# A nanobody against a helix-turn-helix protein

The target was a helix-turn-helix protein from Phyllobacteriaceae, or possibly one domain of it. The site spanned helices and adjoining loops, mixing charged side chains with small nonpolar ones.

Target sequence: MAKGRLSADMRDVERPSHRAEAGRWLRQKREAAGLTQRELAEKVGVLYYTYISQVELGQGKIIPERWPAWAEALDVHPRIFSMKMLQSYEPFAYKMIFGDDELQ

Starting nanobody: QVQLVESGGGVVQPGRSLRLSCAASGFTISSSGMGWYRQAPGKQRELVAYIYAYSSATRYADSVKGRFTISRDNSKNTMYLQMNSLKPEDTAVYYCARSDYGISSVRYWGQGTQVTVSS

Computed backbone of the complex, before any changes:
Amino acid sequence: MAKGRLSADMRDVERPSHRAEAGRWLRQKREAAGLTQRELAEKVGVLYYTYISQVELGQGKIIPERWPAWAEALDVHPRIFSMKMLQSYEPFAYKMIFGDDELQ
Amino acid sequence: QVQLVESGGGVVQPGRSLRLSCAASGFTISSSGMGWYRQAPGKQRELVAYIYAYSSATRYADSVKGRFTISRDNSKNTMYLQMNSLKPEDTAVYYCARSDYGISSVRYWGQGTQVTVSS
């Protein structure tokens, strides 16, 4: 029986890895923008800067409602930002839309 | 069509204040990130102050922190730069700007207004 836990286990491992990569990318963009985590929290309108830290460590998500504020604060084109977020948080949806084997 | 028209520039003595205005048309000022930039003779244009579209948070160049304040009045579709304690180093042409998506992505510039601070 090939269905079951193996697929879920692989997705769990991949999700933390994709989020960790996105977290490093977000930290790089924040540093390039010259912002501390506290300053970024203010610029995106979140209450606790520890949320910024969690996201950068791959331990959290940025909800889609906040993507526009993050893209602006990080000085990233909103289309690029959104693609990165989808790739990290919804990799199957990303592949369905953009495809890694998509256009080859 | 997007238009940005600056006003309020002039010649002032050091230590005095000026208020710049940027009247916007063709878009709603609160929906875009906007900033003030300046260019002194022989120098590159630099950011002075920026106001974020989504949070309305502000950001300032270190050289103007505590002296300059950016704001906007959505009912007049106008952005302002209050410049206090002016110094000769603040002499420049000041530009209102609308960003596409962030500080480095200015898409529209005003024509500029001259500010001269001389003793």
């Amino acid at each position: 029986m090939a269905k079951g836990r193996l697929s879920a286990d692989m997705r769990d491992v991949e999700r933390p890895s994709h989020r960790a990569e996105a977290g490093r990318w977000l930290r790089q963009k924040r540093e390039a923008a010259g912002l501390t985590q506290r300053e970024l929290a203010e610029k995106v309108g979140v209450l606790y800067y520890t949320y910024i830290s969690q996201v950068e460590l791959g331990q959290g998500k940025i909800i889609p409602e906040r993507w526009p504020a993050w893209a602006e604060a990080l000085d990233v084109h909103p289309r690029i930002f959104s693609m990165k977020m989808l790739q990290s948080y919804e990799p199957f949806a990303y592949k369905m839309i953009f495809g890694d084997d998509e256009l080859q | 069509q997007v238009q940005l028209v600056e006003s309020g520039g002039g010649v002032v003595q050091p230590g005095r204040s000026l208020r710049l205005s940027c009247a916007a048309s063709g878009f709603t000022i609160s929906s875009s990130g906007m900033g003030w930039y300046r260019q002194a003779p022989g120098k590159q244009r630099e950011l002075v102050a920026y106001i974020y579209a989504y949070s309305s948070a502000t950001r300032y160049a270190d050289s103007v922190k505590g002296r300059f304040t950016i704001s906007r009045d959505n009912s007049k579709n106008t952005m302002y730069l209050q410049m206090n304690s002016l110094k000769p180093e603040d002499t420049a042409v000041y530009y209102c700007a609308r960003s596409d998506y962030g500080i480095s992505s200015v898409r529209y510039w005003g024509q500029g207004t001259q500010v001269t601070v001389s003793s």

Every structure and binding outcome described here came from computation rather than experiment. Numbering is sequential along each chain, with no antibody scheme, and residues belong to the nanobody unless assigned to the target.

At the start, the nanobody's CDR2 loop lay against target K43 and the helix carrying target E72, while CDR3 met target D75 through P78. Each mutant was made from, and compared with, the best design so far, called the current lead.

## Small residues in CDR3 and CDR2

Per the model, binding after G102→S moved sharply downward from the starting design. G102, in CDR3, had only grazed target E72 and D75, and with serine there the nanobody could not be placed reliably. Those sparse contacts did not explain so large a loss, and the mutation was dropped.

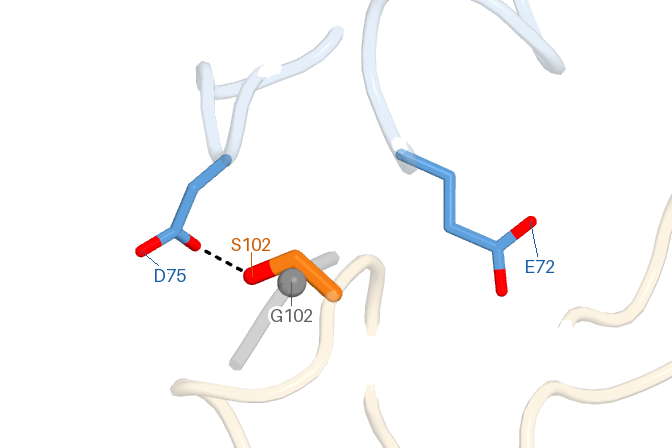
G102→S beside target E72 and D75, with the old side chain in gray, the new one in orange and target residues in blue. Only one of the repeated predictions is pictured each time, with dashes for its possible hydrogen bonds; the text counts only contacts that most of the models share.

Predicted affinity improved after S55→T. Threonine kept this CDR2 serine's hydrogen bond to the backbone of target K43 and added packing against target K43 and V44. Its extra methyl group probably covered nonpolar surface while leaving the hydroxyl in place. This mutant became the current lead.

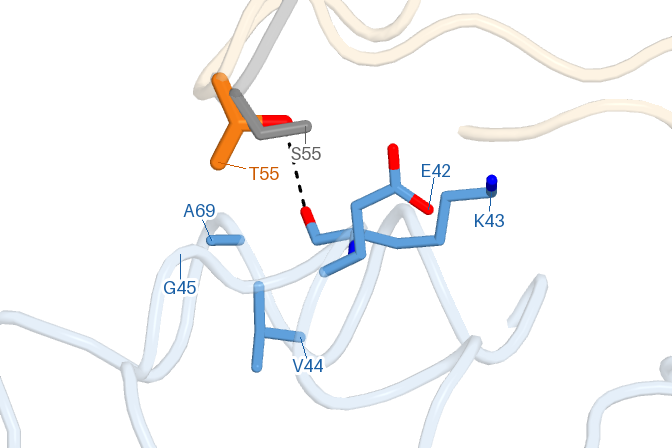
S55→T with target E42, K43, V44, G45 and A69.

## CDR3 along target D75 to P78

The computed effect of S104→Y was to weaken binding. Serine had hydrogen-bonded to target D75 through both backbone and side chain. Tyrosine kept the backbone bond but replaced the other with packing, suggesting that a short hydroxyl suited the carboxylate better than a ring did here. S104 stayed.

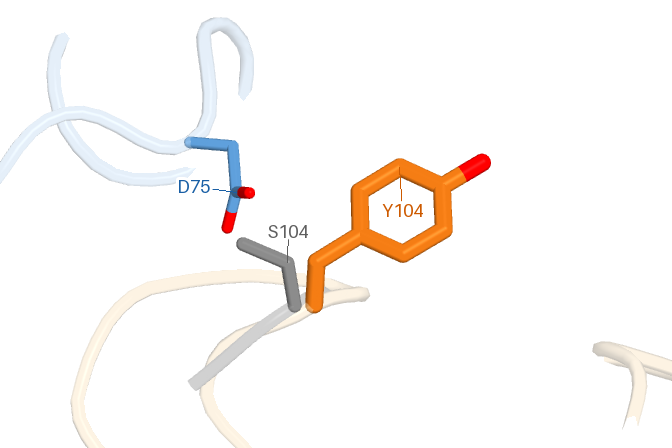
S104→Y next to target D75.

After Y101→F, modelled binding stayed about level with the current lead. Both rings rested against target D75, V76, H77 and P78, so the tyrosine hydroxyl appeared dispensable. Without a gain, the mutation was not carried forward.

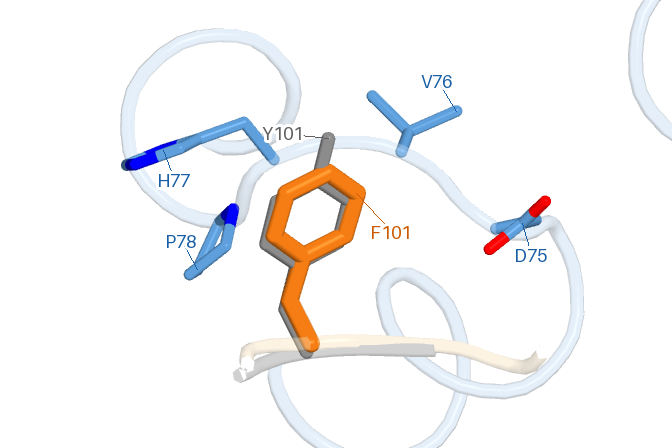
Y101→F with target D75, V76, H77 and P78.

After Y101→S, expected affinity fell steeply. Serine removed the ring that had covered target D75 through P78, and no dependable binding arrangement emerged. A small polar group probably could not replace that broad packing surface, and the mutant was discarded.

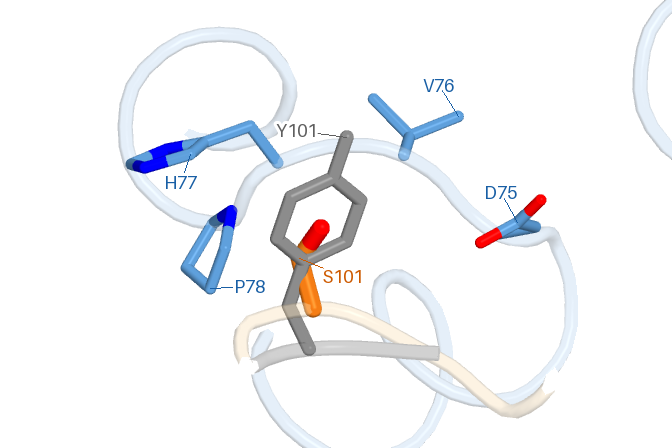
Y101→S and target residues D75 through P78.

Y101→M was predicted to weaken binding greatly. Methionine still met target H77 and P78 but lost target D75 and V76. Hydrophobicity alone seemed insufficient, since a flexible chain did not reproduce the reach of a flat ring. Y101 was retained.

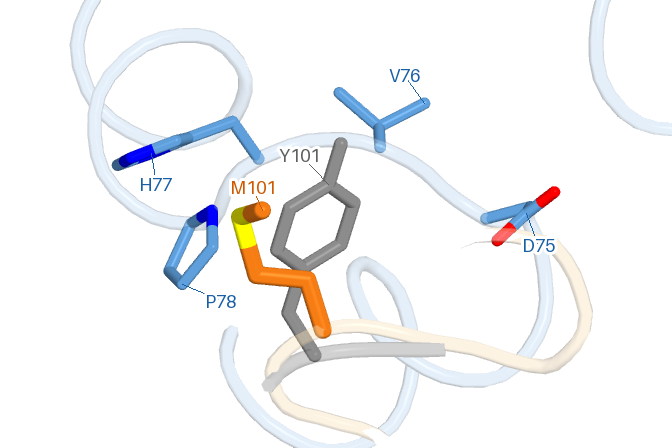
Y101→M beside target D75, V76, H77 and P78.

## The loops around target E72 and D75

With Y52→D and S104→H together, computed binding dropped far below the current lead, and neither was kept. No reliable complex was obtained. Y52, in CDR2, had packed against target K43, E72 and A73, so aspartate removed a ring and may have been repelled by the glutamate. Histidine, meanwhile, replaced the hydroxyl that bonded to target D75. Either mutation could have caused the loss.

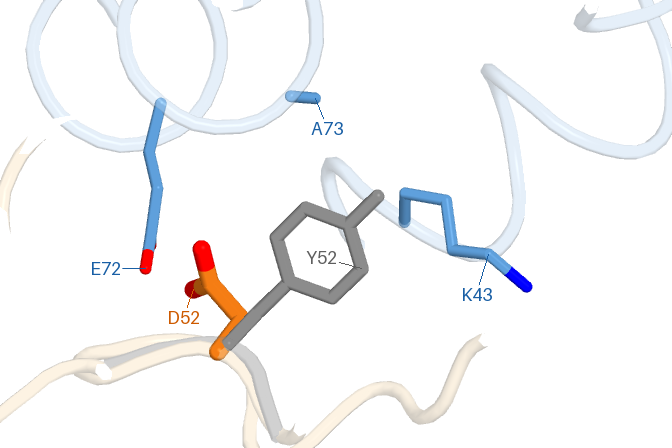
Y52→D, laid onto the earlier design's pose, with target K43, E72 and A73.

After A53→K and I103→Y, predicted affinity rose, and both entered the current lead. K53 retained alanine's backbone hydrogen bond to target E72; its positive charge may have suited this acidic region, although no salt bridge appeared. Y103 kept the backbone bond to target D75 and added packing against it. Elsewhere, R59 lost its packing with target L35, as did Y101 with target D75. The gain could not be assigned to either mutation alone.

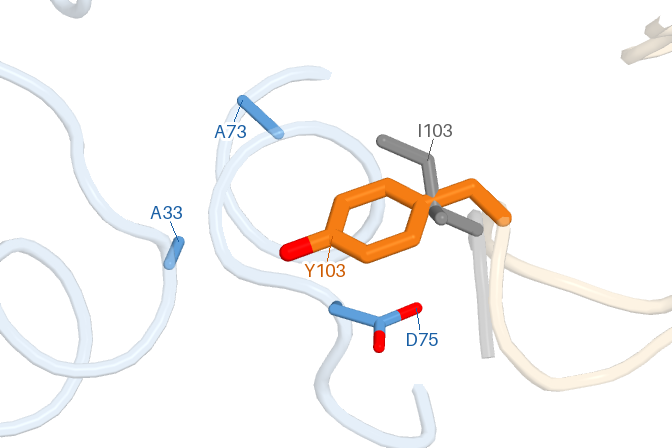
I103→Y with target A33, A73 and D75.

The pair G33→N and Y50→H severely weakened modelled binding and was rejected. G33, in CDR1, had brushed target E72, while Y50, in CDR2, had hydrogen-bonded to it. Neither replacement held a steady target contact, the nanobody shifted, and T55 lost its packing against target K43. Histidine may have been too short to reach, or asparagine too bulky for the space glycine left.

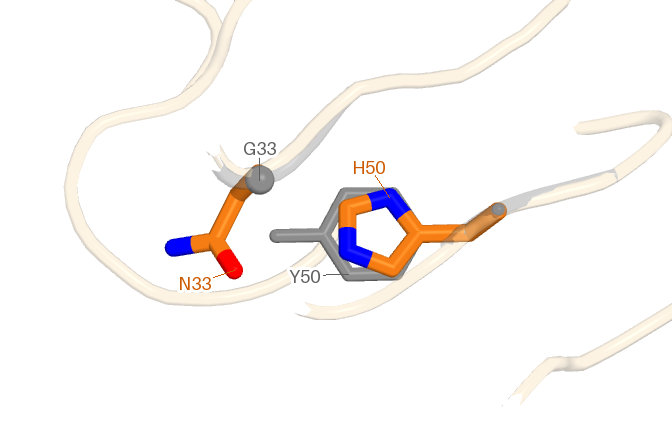
Y50→H and G33→N, with the old binder laid onto the new pose.

Per the model, Y54→F with G102→S moved binding upward, giving a new current lead. F54 preserved the packing against target P68, A69 and E72 and the backbone bond to that glutamate. S102 packed against target E72 and D75 and hydrogen-bonded to both, reaching the former's backbone, while Y103 lost its backbone bond to target D75. The new contacts made serine a plausible contributor, though the pair did not isolate it. G102→S alone had fared very badly in the starting design, so its effect apparently depended on the surrounding sequence.

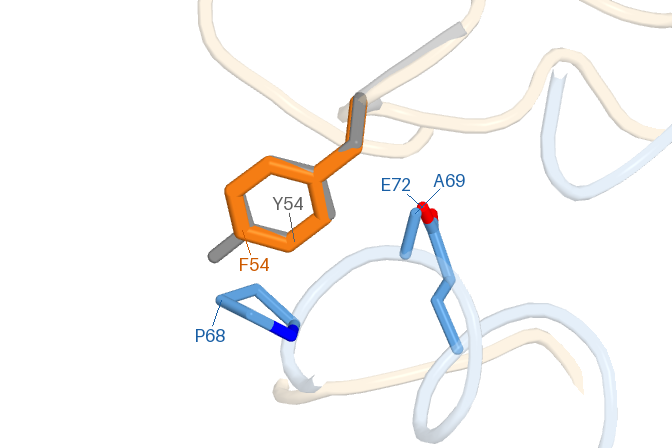
Y54→F beside target P68, A69 and E72.

Computed affinity after Y52→K and A57→E was much reduced, and both were discarded. The mutant had no trustworthy placement on the target. Lysine removed the ring lying against target K43, E72 and A73, while glutamate put a larger, charged group where alanine had fitted against target K43. Lost packing or crowding could each have been responsible.

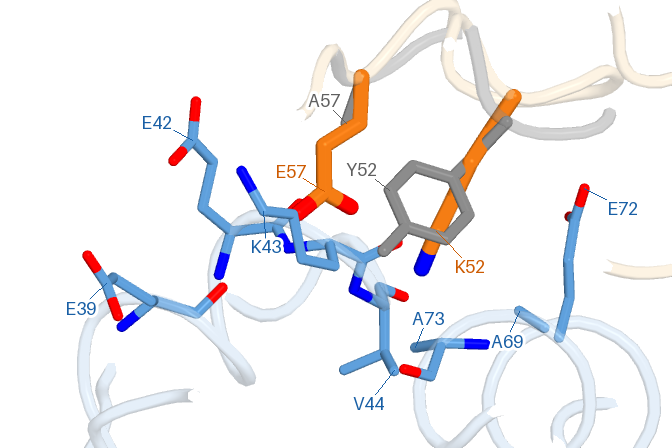
Y52→K and A57→E, laid onto the earlier design's pose, with target residues including K43, E72 and A73.

The modelled effect of G33→S and K53→A was to weaken binding greatly, so G33 and K53 remained. S33 gained a hydrogen bond to target E72, and A53 kept the backbone bond there. However, S102 lost its bond and packing with target E72, and S104 lost its backbone bond to target D75. The new bond apparently did not offset the disturbance to CDR3 or the missing charge; the two mutations' effects were inseparable.

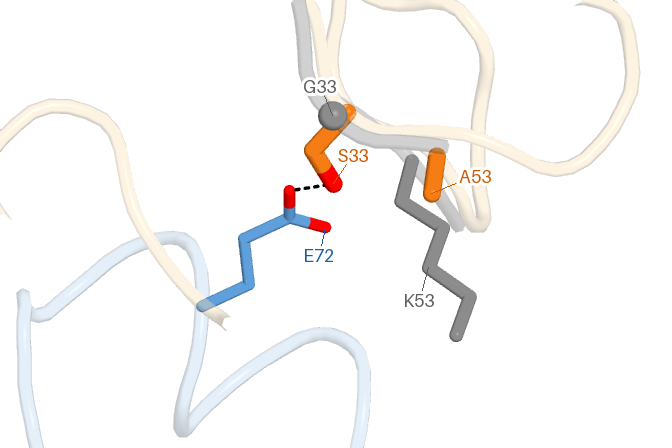
K53→A and G33→S beside target E72.

After S102→K, predicted binding moved far downward, and serine was kept. Lysine packed against target D75 and bonded to its backbone, but gave up serine's contacts with target E72. Y103 regained its backbone bond to target D75, while Y101 lost target V76. The long chain probably could not bridge the two acidic residues as serine did, despite its complementary charge.

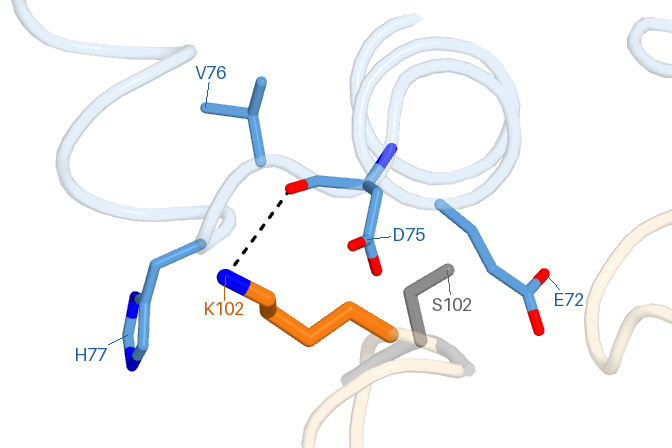
S102→K with target E72, D75, V76 and H77.

## Packing across CDR2 and CDR3

Expected affinity after Y52→A fell sharply, and the mutant was rejected. Alanine only skimmed target E72 and no longer reached target K43 or A73. T55 also lost its packing against target K43, S102 its bond to target E72, and S104 its backbone bond to target D75. The ring thus appeared to help seat both loops.

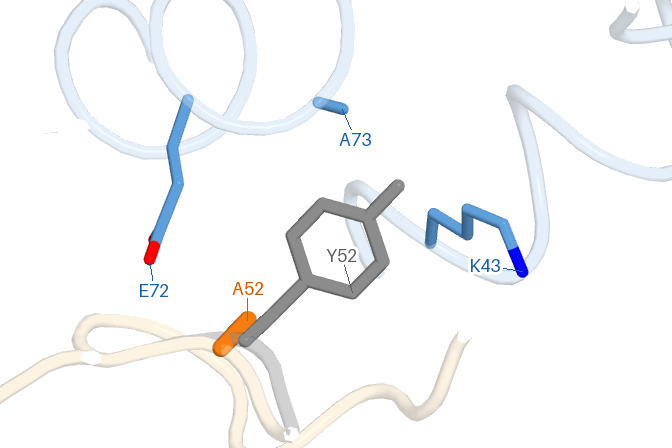
Y52→A beside target K43, E72 and A73.

Y52→V with R59→V was computed to weaken binding severely, and neither was adopted. The model found no convincing complex. Valine was probably too short to replace either the ring at position 52 or the CDR2 arginine, whose hydrogen bond to the backbone of target A33 it could not supply.

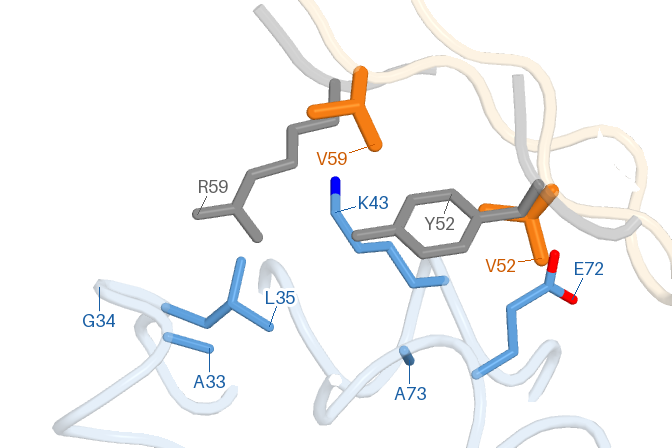
Y52→V and R59→V with target A33, G34, L35, K43, E72 and A73.

Per the model, binding after Y52→M and R59→M moved downward, leaving the current lead unchanged. M52 kept the packing against target K43, E72 and A73, while M59 exchanged the bond to target A33 for packing against target K43. K65 gained a salt bridge with target E39, but T55, S102 and S104 lost the same contacts as with Y52→A. Longer chains may have limited the damage relative to the valine pair, though neither position's share was isolated.

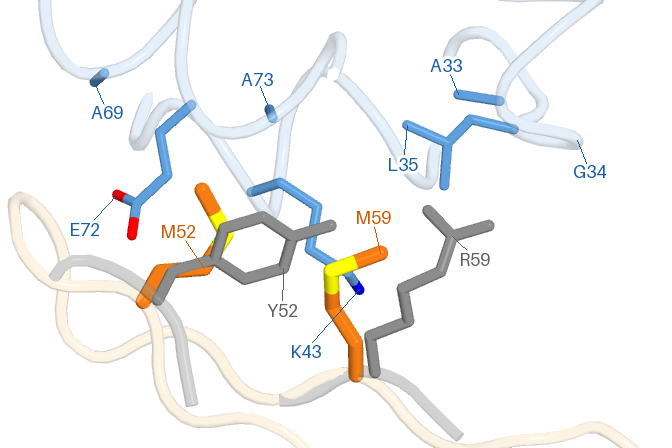
Y52→M and R59→M with target residues including A33, K43, E72 and A73.

Predicted affinity after Y101→I was reduced, so tyrosine stayed. Isoleucine held target H77 and P78 but lost target V76. S102 lost its bond to target D75, as did the backbone of S104, although K65 again formed a salt bridge with target E39. Like methionine, isoleucine seemed unable to cover as much of this stretch as a ring.

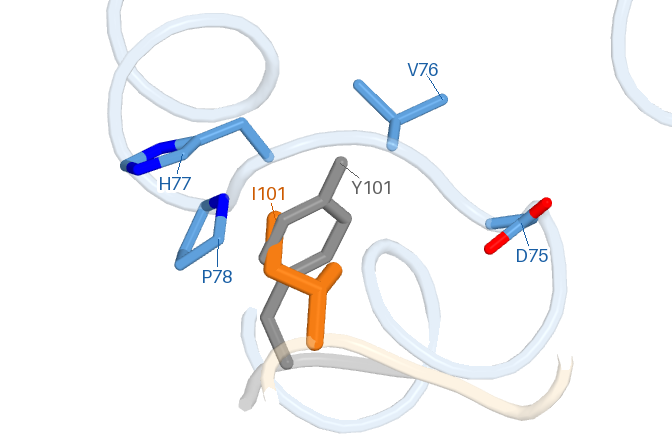
Y101→I beside target D75, V76, H77 and P78.

## The interface as a whole

The best design overall combined A53→K, Y54→F, S55→T, G102→S and I103→Y. It was predicted to bind far better than the starting nanobody, through a confidently modelled interface.

Final nanobody: QVQLVESGGGVVQPGRSLRLSCAASGFTISSSGMGWYRQAPGKQRELVAYIYKFTSATRYADSVKGRFTISRDNSKNTMYLQMNSLKPEDTAVYYCARSDYSYSSVRYWGQGTQVTVSS

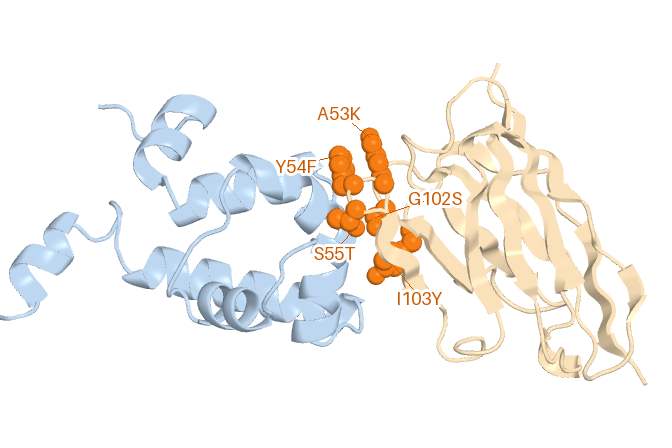
The whole final complex, with the target in pale blue, the nanobody in pale orange and the side chains that differ from the start as orange spheres.

The predictions favored two aromatic anchors: tyrosine at position 52, against target K43, E72 and A73, and tyrosine or phenylalanine at 101, along target V76 to P78. Around them they favored short hydroxyl side chains, with threonine at 55 against target K43 and V44, serine at 104 bonding to target D75, and, in the later sequence context, serine at 102 bridging target E72 and D75. K53, F54 and Y103 were supported only as members of pairs, as was keeping G33, Y50, A57 and R59. The changes to avoid, according to the model, were replacing either anchor with a small or aliphatic side chain and putting a bulky residue at 102 or 104.